# Fitting a minibinder to a transcobalamin-like domain

The binder covers a patch of strands and loops where aromatic and aliphatic side chains lie among charged and polar ones. This surface belongs to a transcobalamin-like C-terminal domain-containing protein from Lactobacillales.

Target sequence, possibly a single domain of the protein: MNKGFKTGFLALVALLLVACSQGGDQAPSSKVQKADHQVRLIVKEDTNTIDEKVSFDKGDTVLEVLKDNYEVKEKAGFITAIDGIEQDTKANKYWLFKVNGKMAEKGANQITVKDGDKIEFYQDVLN

Starting design, a helical minibinder of 84 residues: SRSEVILNLLKLAKGKTDPEEVPKYLMAILAELIELNEEQPDNLLIKELHDAFSDFFDSGTNDPEIQAKLINRGLSIMEKVLAQ

In silico complex, binder last:
């Protein structure tokens, strides 16, 4: 009689402990803080698309984020090459970029990034 | 030549009826003006147009009337540059 009650009580407590471990949301703050300084950086190299989340430091510009992850040639914040892939002015082919789906209206050196920004670099032929 | 590329981009920008197409042309024009200004640092017409495009972008405006005036000024200046 006494062993049956003790065994049933221990089994119930074990089930509650498993349910409590499913509520292990208590660590999102440390992971969220690391994730709070991330942008989605997309670079379309002709037929090859690189799409990665990358870390940034507070105050970083779009240009600084790009330079931290790619080999970049630029002048005054305007990109002329990424990873040796150059613009081609004879073909009217330029590096352009969007921030959160909108065409950039400033040079990459003048736009400060924020957490969760989507930044997309691509070449376009302007004809 | 780079001057001819810039003139062509200005003509293309002027011909666009879709407002979503104009900003990418203006960005490409400024990118080329930066290079041209470095190639010909003593050309005051190139510096004038470079500074006008740079000031436009620094303003953050997307007013179509201001864009049209900038394009027309660019066409006038680049025709003078090519006539040098």
């Amino acid at each position: 009689m006494n062993k049956g009650f003790k065994t049933g009580f221990l089994a119930l407590v074990a089930l509650l402990l498993v349910a409590c471990s499913q509520g292990g949301d208590q660590a999102p703050s440390s992971k969220v803080q690391k994730a709070d300084h991330q942008v989605r950086l997309i670079v379309k190299e002709d037929t090859n698309t690189i799409d990665e989340k990358v870390s940034f430091d507070k105050g970083d510009t779009v240009l600084e984020v790009l330079k931290d992850n790619y080999e970049v040639k630029e002048k005054a914040g305007f990109i002329t090459a990424i990873d040796g892939i150059e613009q081609d002015t004879k073909a009217n082919k330029y590096w352009l970029f969007k921030v959160n789906g909108k065409m950039a209206e400033k040079g990459a050196n003048q736009i400060t990034v924020k957490d969760g920004d989507k930044i997309e670099f691509y070449q376009d032929v302007l004809n | 030549s780079r001057s001819e590329v810039i003139l062509n981009l200005l003509k293309l920008a002027k011909g666009k009826t879709d407002p979503e197409e104009v900003p990418k042309y203006l960005m490409a024009i400024l990118a080329e003006l930066i290079e041209l200004n470095e190639e010909q640092p003593d050309n005051l017409l190139i510096k004038e147009l470079h500074d006008a495009f740079s000031d436009f972008f620094d303003s953050g405006t997307n007013d179509p009337e201001i864009q049209a005036k900038l394009i027309n000024r660019g066409l006038s200046i680049m025709e003078k540059v090519l006539a040098q």

The binder's second helix supplies most of the interface, lying across target F78, Y94, L96 and L126 and forming salt bridges with target K75 and D124. All structures and binding outcomes here come from computation, not measurement.

Each mutant is made from the working design, the best so far, and compared with it. Residues belong to the binder unless marked as the target's.

## R2I

Problem: Would swapping the starting design for the R2I mutant improve predicted binding?

Solution: No, it is a lateral change. R2, in helix 1, only grazes target T89, and isoleucine makes no lasting contact. A hydrogen bond appears between binder N62 and target E105, without evident benefit.

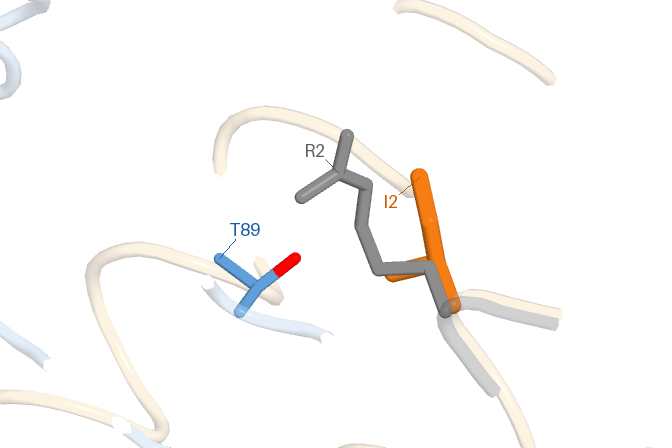
R2I near target T89, with the old side chain gray, the new one orange and target residues blue. In every panel, a dashed line is a polar contact in that particular model; only those that persist from model to model count as bonds in the text.

## Y25V

Problem: Does Y25V help or harm predicted binding?

Solution: Neither, really. Y25, in helix 2, rests against target L126 and hydrogen-bonds to the backbone of target N127. Valine loses the bond and most of that packing. New contacts elsewhere, including binder L12 with target L126, may compensate.

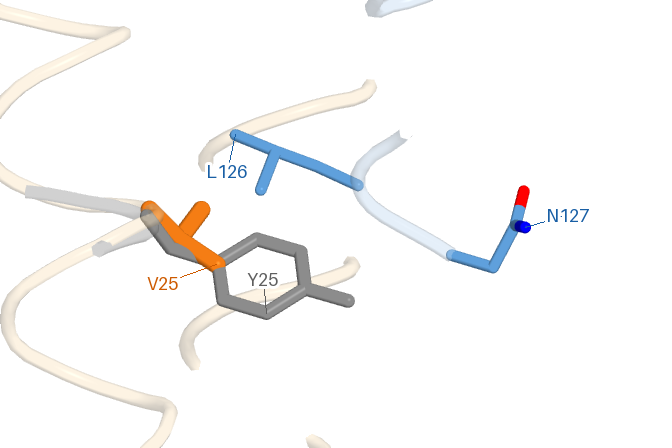
Y25V beside target L126 and N127.

## Y25H and E32V

Problem: Would Y25H with E32V bind any differently from the working design?

Solution: Yes, more weakly in the prediction. Histidine keeps the packing with target L126 but loses the backbone bond. Further along helix 2, valine gives up E32's packing with target T89 and hydrogen bond to target Y94, now only brushing that ring. Since Y25V loses the backbone bond harmlessly, E32V is the likelier cause, though neither replacement is tested alone.

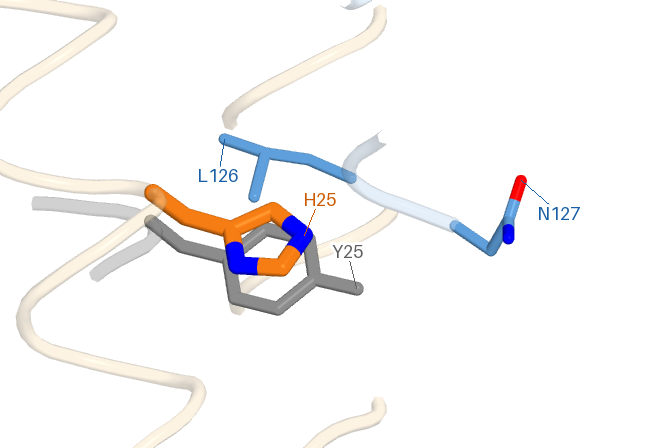
Y25H beside target L126 and N127.

## Y25W and I34E

Problem: Is predicted binding gained or reduced with Y25W and I34E?

Solution: Reduced. Tryptophan lies against target L126 and N127 without tyrosine's hydrogen bond. I34, in helix 2, covers target K75 and F78, whereas glutamate meets target A76 instead. Losing nonpolar cover on an aromatic ring could be costly, but the two effects cannot be separated.

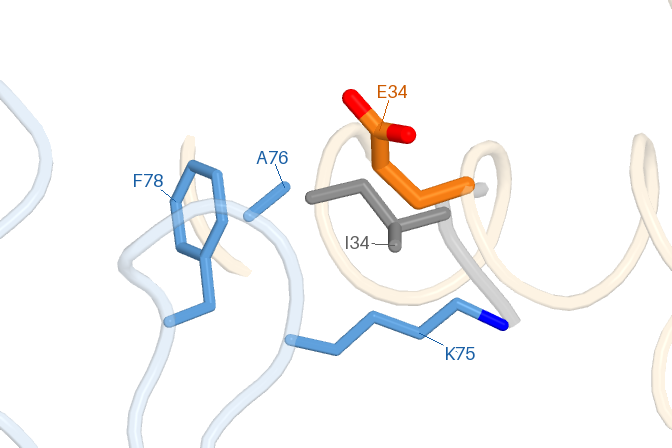
I34E with target K75, A76 and F78.

## P23M

Problem: Consider P23M. Does it raise, lower or preserve predicted binding?

Solution: It raises it greatly, and this mutant becomes the working design. Proline in helix 2 scarcely reaches target M103. Methionine packs against target E105, while binder E20 gains contacts with target K102 and M103, including a hydrogen bond to the latter's backbone. A longer nonpolar side chain and a restored backbone NH may help the helix settle against this target loop.

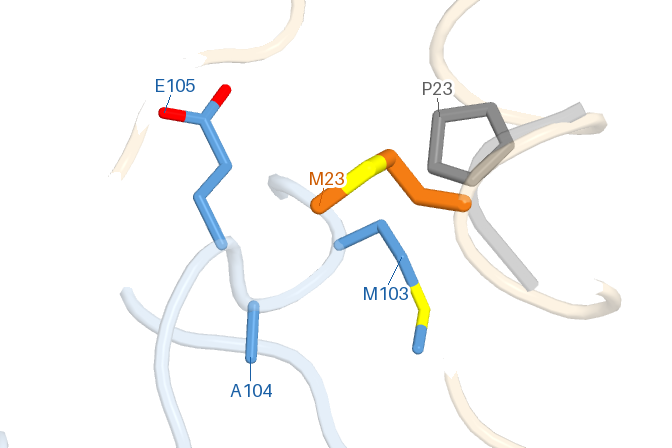
P23M with target M103, A104 and E105.

## M23K and A28W

Problem: Will M23K with A28W let the binder engage the target more strongly?

Solution: No, it is predicted to engage far less strongly. Beforehand, M23 contacts target E105 and A28, also in helix 2, sits against target Y94. The mutant cannot be placed reliably, so its contacts are unknown. Tryptophan may be too large for alanine's space, but lysine could also contribute.

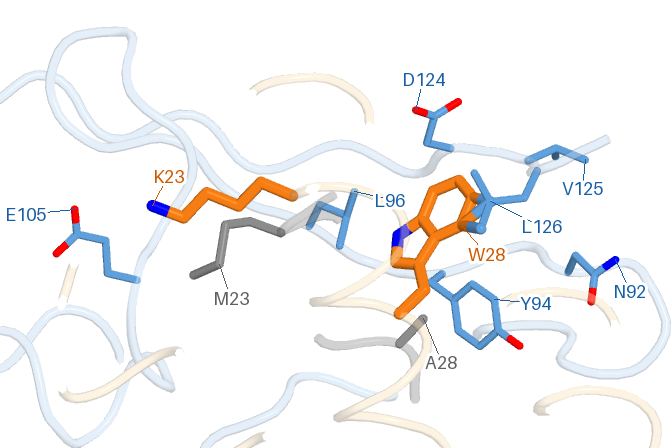
A28W and M23K amid target residues including Y94, L96, E105 and L126.

## G60Y

Problem: Would trading the working design for the G60Y mutant improve predicted binding?

Solution: No, it is a large setback. G60, in the loop after helix 3, lightly touches target E105 and K106. Tyrosine finds no stable partner, and packing is lost between binder E20 and target K102 and M103, and between binder M27 and target L96. The loop may need a backbone shape that glycine adopts most easily.

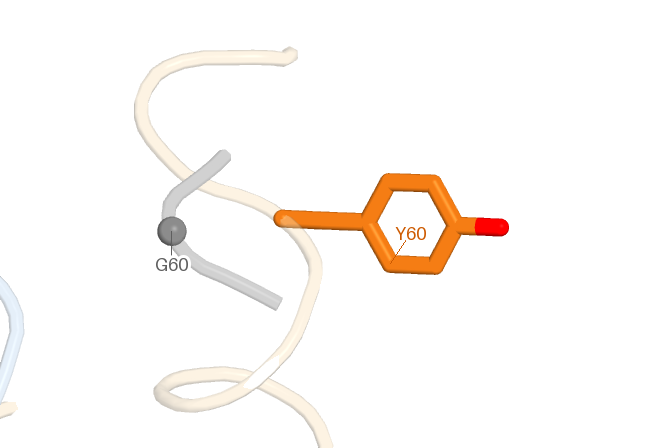
G60Y, with the old binder overlaid on the new pose and no target residue near enough to draw.

## S59M

Problem: Put plainly, does S59M help or harm predicted binding?

Solution: It helps, and S59M joins P23M in the working design. At the end of helix 3, serine and methionine both merely skim target K106, so the contacts do not explain the gain.

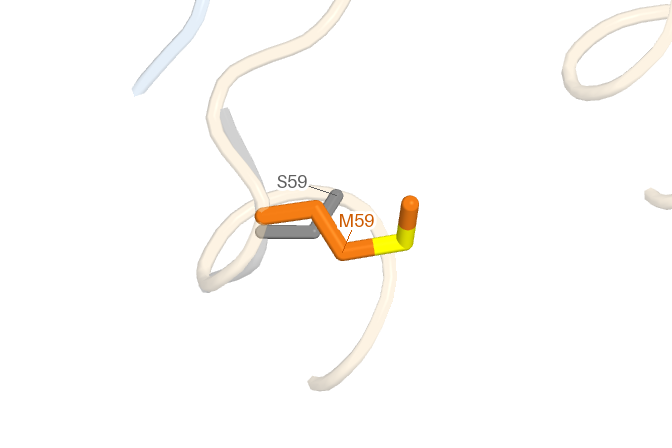
S59M, with no target residue near enough to draw.

## L9Y

Problem: Would L9Y leave the binder holding the target any differently?

Solution: Yes, far more weakly as modelled. L9, in helix 1, nestles against target Y94 and L126. Tyrosine keeps both and adds hydrogen bonds to target N92 and Y94. However, binder L12 and K16 lose their hold on target N127, and binder E20 loses its bond to target M103. The larger ring may push the binder out of its seat.

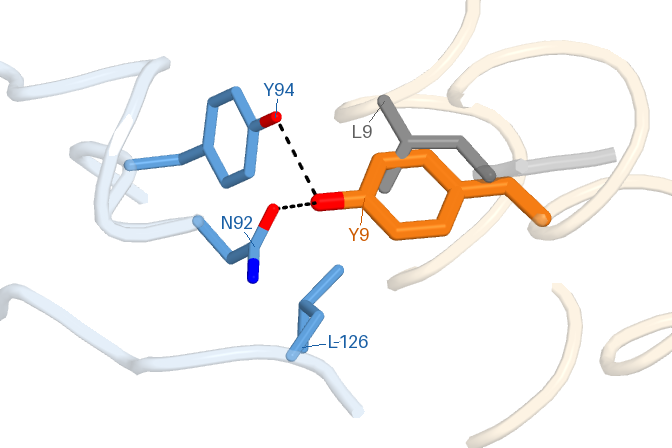
L9Y with target N92, Y94 and L126.

## Y25F

Problem: Is computed binding gained or reduced with Y25F?

Solution: Neither; it is about unchanged, and the working design keeps tyrosine. Phenylalanine packs against target L126 and N127 but has no hydroxyl to bond with the latter's backbone. That hydrogen bond again appears dispensable.

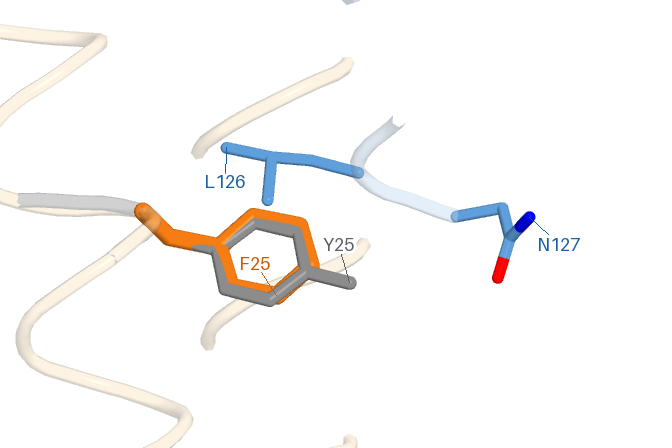
Y25F beside target L126 and N127.

## T61K

Problem: Consider T61K. Does it raise, lower or preserve modelled binding?

Solution: It lowers it sharply. Loop residue T61 grazes target E105, and lysine forms no steady contact despite that nearby negative charge. Binder M27 loses target L96 and F97, and binder F57 loses target K106. As with G60Y, altering this loop may disturb packing elsewhere.

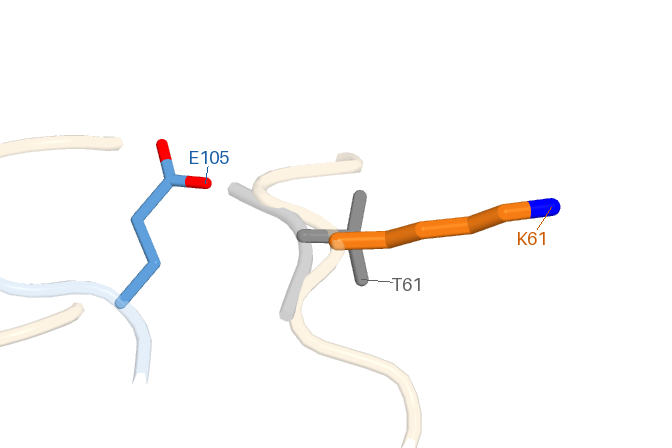
T61K near target E105.

## K24W and M27W

Problem: Will K24W with M27W let the binder engage the target more strongly?

Solution: No, predicted binding is far weaker. In helix 2, K24 forms a salt bridge with target D124 and lies along target L96, M103 and L126, while M27 contacts target F78, L96, F97 and A104. W24 finds broad packing and a backbone bond to target A104, and W27 meets target F78 and G107. But the salt bridge goes, the binder shifts, and its E20 and M23 lose contacts. Together, the rings seem too bulky for the original fit.

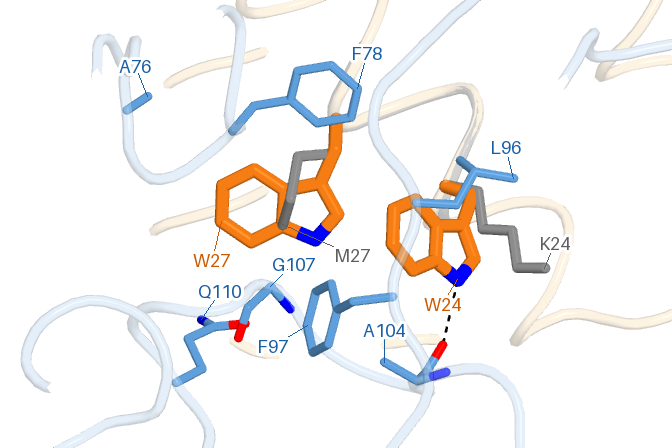
M27W and K24W near target F78, L96, F97, A104 and G107, with the old binder overlaid on the new pose.

## M23L

Problem: Would swapping the working design for the M23L mutant improve predicted binding?

Solution: No, it is a sideways step, so methionine stays. Leucine leans on target M103 where methionine leans on target E105. Both are nonpolar and favor helices, which may be why either serves.

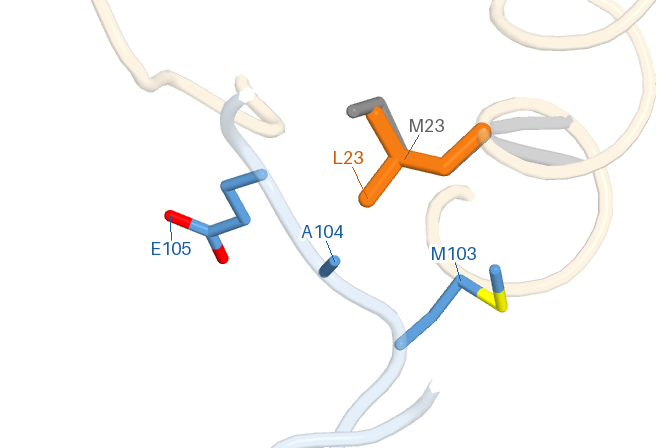
M23L with target M103, A104 and E105.

## Y25F and L30M

Problem: Does Y25F with L30M help or harm predicted binding?

Solution: It helps, and both replacements enter the working design. F25 retains target L126 without the backbone bond, and M30, in helix 2, contacts target F78 as leucine does. Binder V5 and E32 gain contacts with target T89, and binder F57 with target F78, while binder M27 loses target F97 and binder A31 loses target F78. Because Y25F alone is neutral, the gain probably comes from L30M or the pairing. Flexible methionine may let its neighbors fit better.

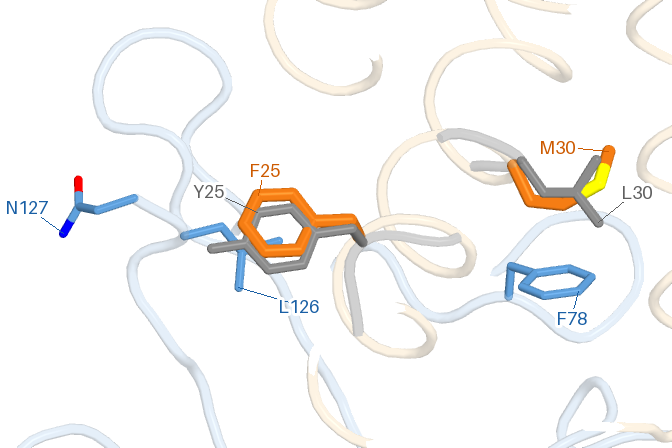
Y25F and L30M with target F78, L126 and N127.

## E20V

Problem: Would the E20V mutant bind any differently from the working design?

Solution: No, essentially no differently in the prediction, so glutamate stays. E20, early in helix 2, packs against target M103 and bonds to its backbone, but sits near the like charge of target E105. Valine keeps only the packing. Relief from repulsion may offset losing this bond and, elsewhere, some contacts with target T89.

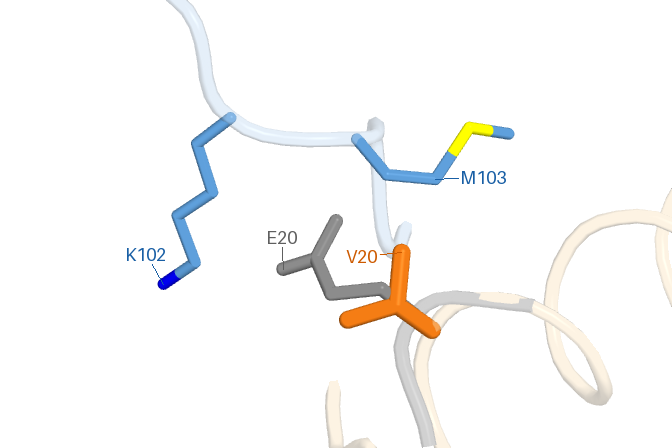
E20V with target K102 and M103.

## L12V

Problem: Is expected binding gained or reduced with L12V?

Solution: Neither, and leucine is retained. Both side chains reach target N127 from helix 1, so the smaller one appears sufficient.

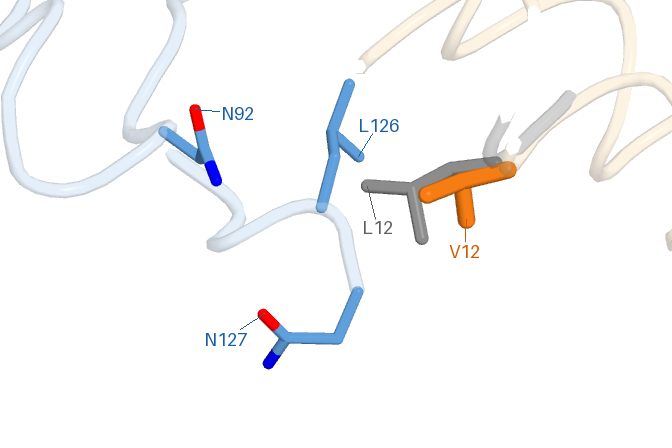
L12V with target N92, L126 and N127.

## E35K and D55E

Problem: Consider E35K with D55E. Does the pair raise, lower or preserve predicted binding?

Solution: It preserves it, and neither replacement is kept. In helix 2, E35K removes a salt bridge with target K75, leaving faint contact with target T80 and Q87. Position 55, in helix 3, has no lasting target contact either way. Binder E38 also pairs with target K75, which may cushion the loss.

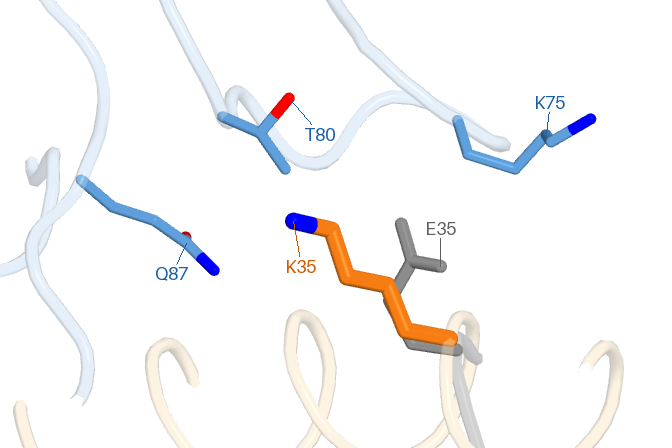
E35K with target K75, T80 and Q87.

## L12K

Problem: Will L12K let the binder engage the target more strongly?

Solution: No, about as strongly by prediction, so the working design stands. Lysine rests against target N127 as leucine does, perhaps using the nonpolar stretch of its side chain.

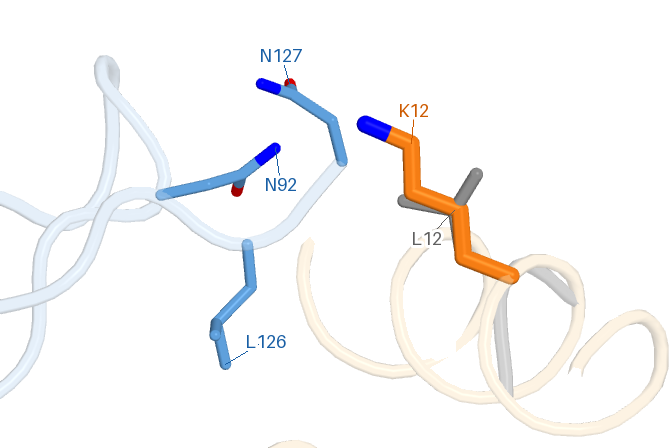
L12K with target N92, L126 and N127.

## The final design: P23M, Y25F, L30M and S59M

The best design overall carries these four replacements. It is predicted to bind far better than the start, and its interface is modelled with confidence.

Final sequence: SRSEVILNLLKLAKGKTDPEEVMKFLMAIMAELIELNEEQPDNLLIKELHDAFSDFFDMGTNDPEIQAKLINRGLSIMEKVLAQ

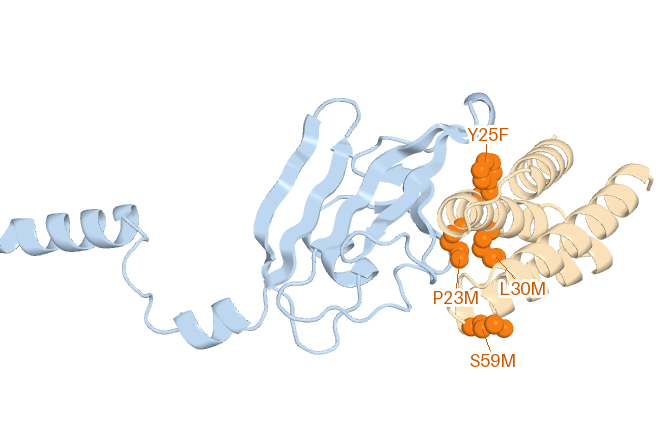
The final complex, with the target pale blue, the binder pale orange and side chains that differ from the start as orange spheres.

## What this target wants

The predictions favor a second helix with flexible, medium-sized nonpolar side chains: methionine or leucine at 23 beside target M103 and E105, and M27, M30 and I34 around target F78. The best design also keeps small A28 against target Y94, K24 paired with target D124, E32 bonded to target T89 and Y94, and acidic residues near target K75. Support for positions 24, 27, 28, 32 and 34 comes only from contacts and paired replacements. Methionine is favored at 59, for no clear structural reason.

Other positions are tolerant in the models. Position 12 accepts leucine, valine or lysine, position 20 glutamate or valine, and position 25 tyrosine, phenylalanine or valine.

The predictions disfavor proline at 23, tyrosine at 9, and the loop replacements G60Y and T61K. Less certainly, they warn against tryptophan at 24, 27 or 28, valine at 32 and glutamate at 34. Extra bulk or hydrogen bonds appear to offer little when they cost the surrounding fit.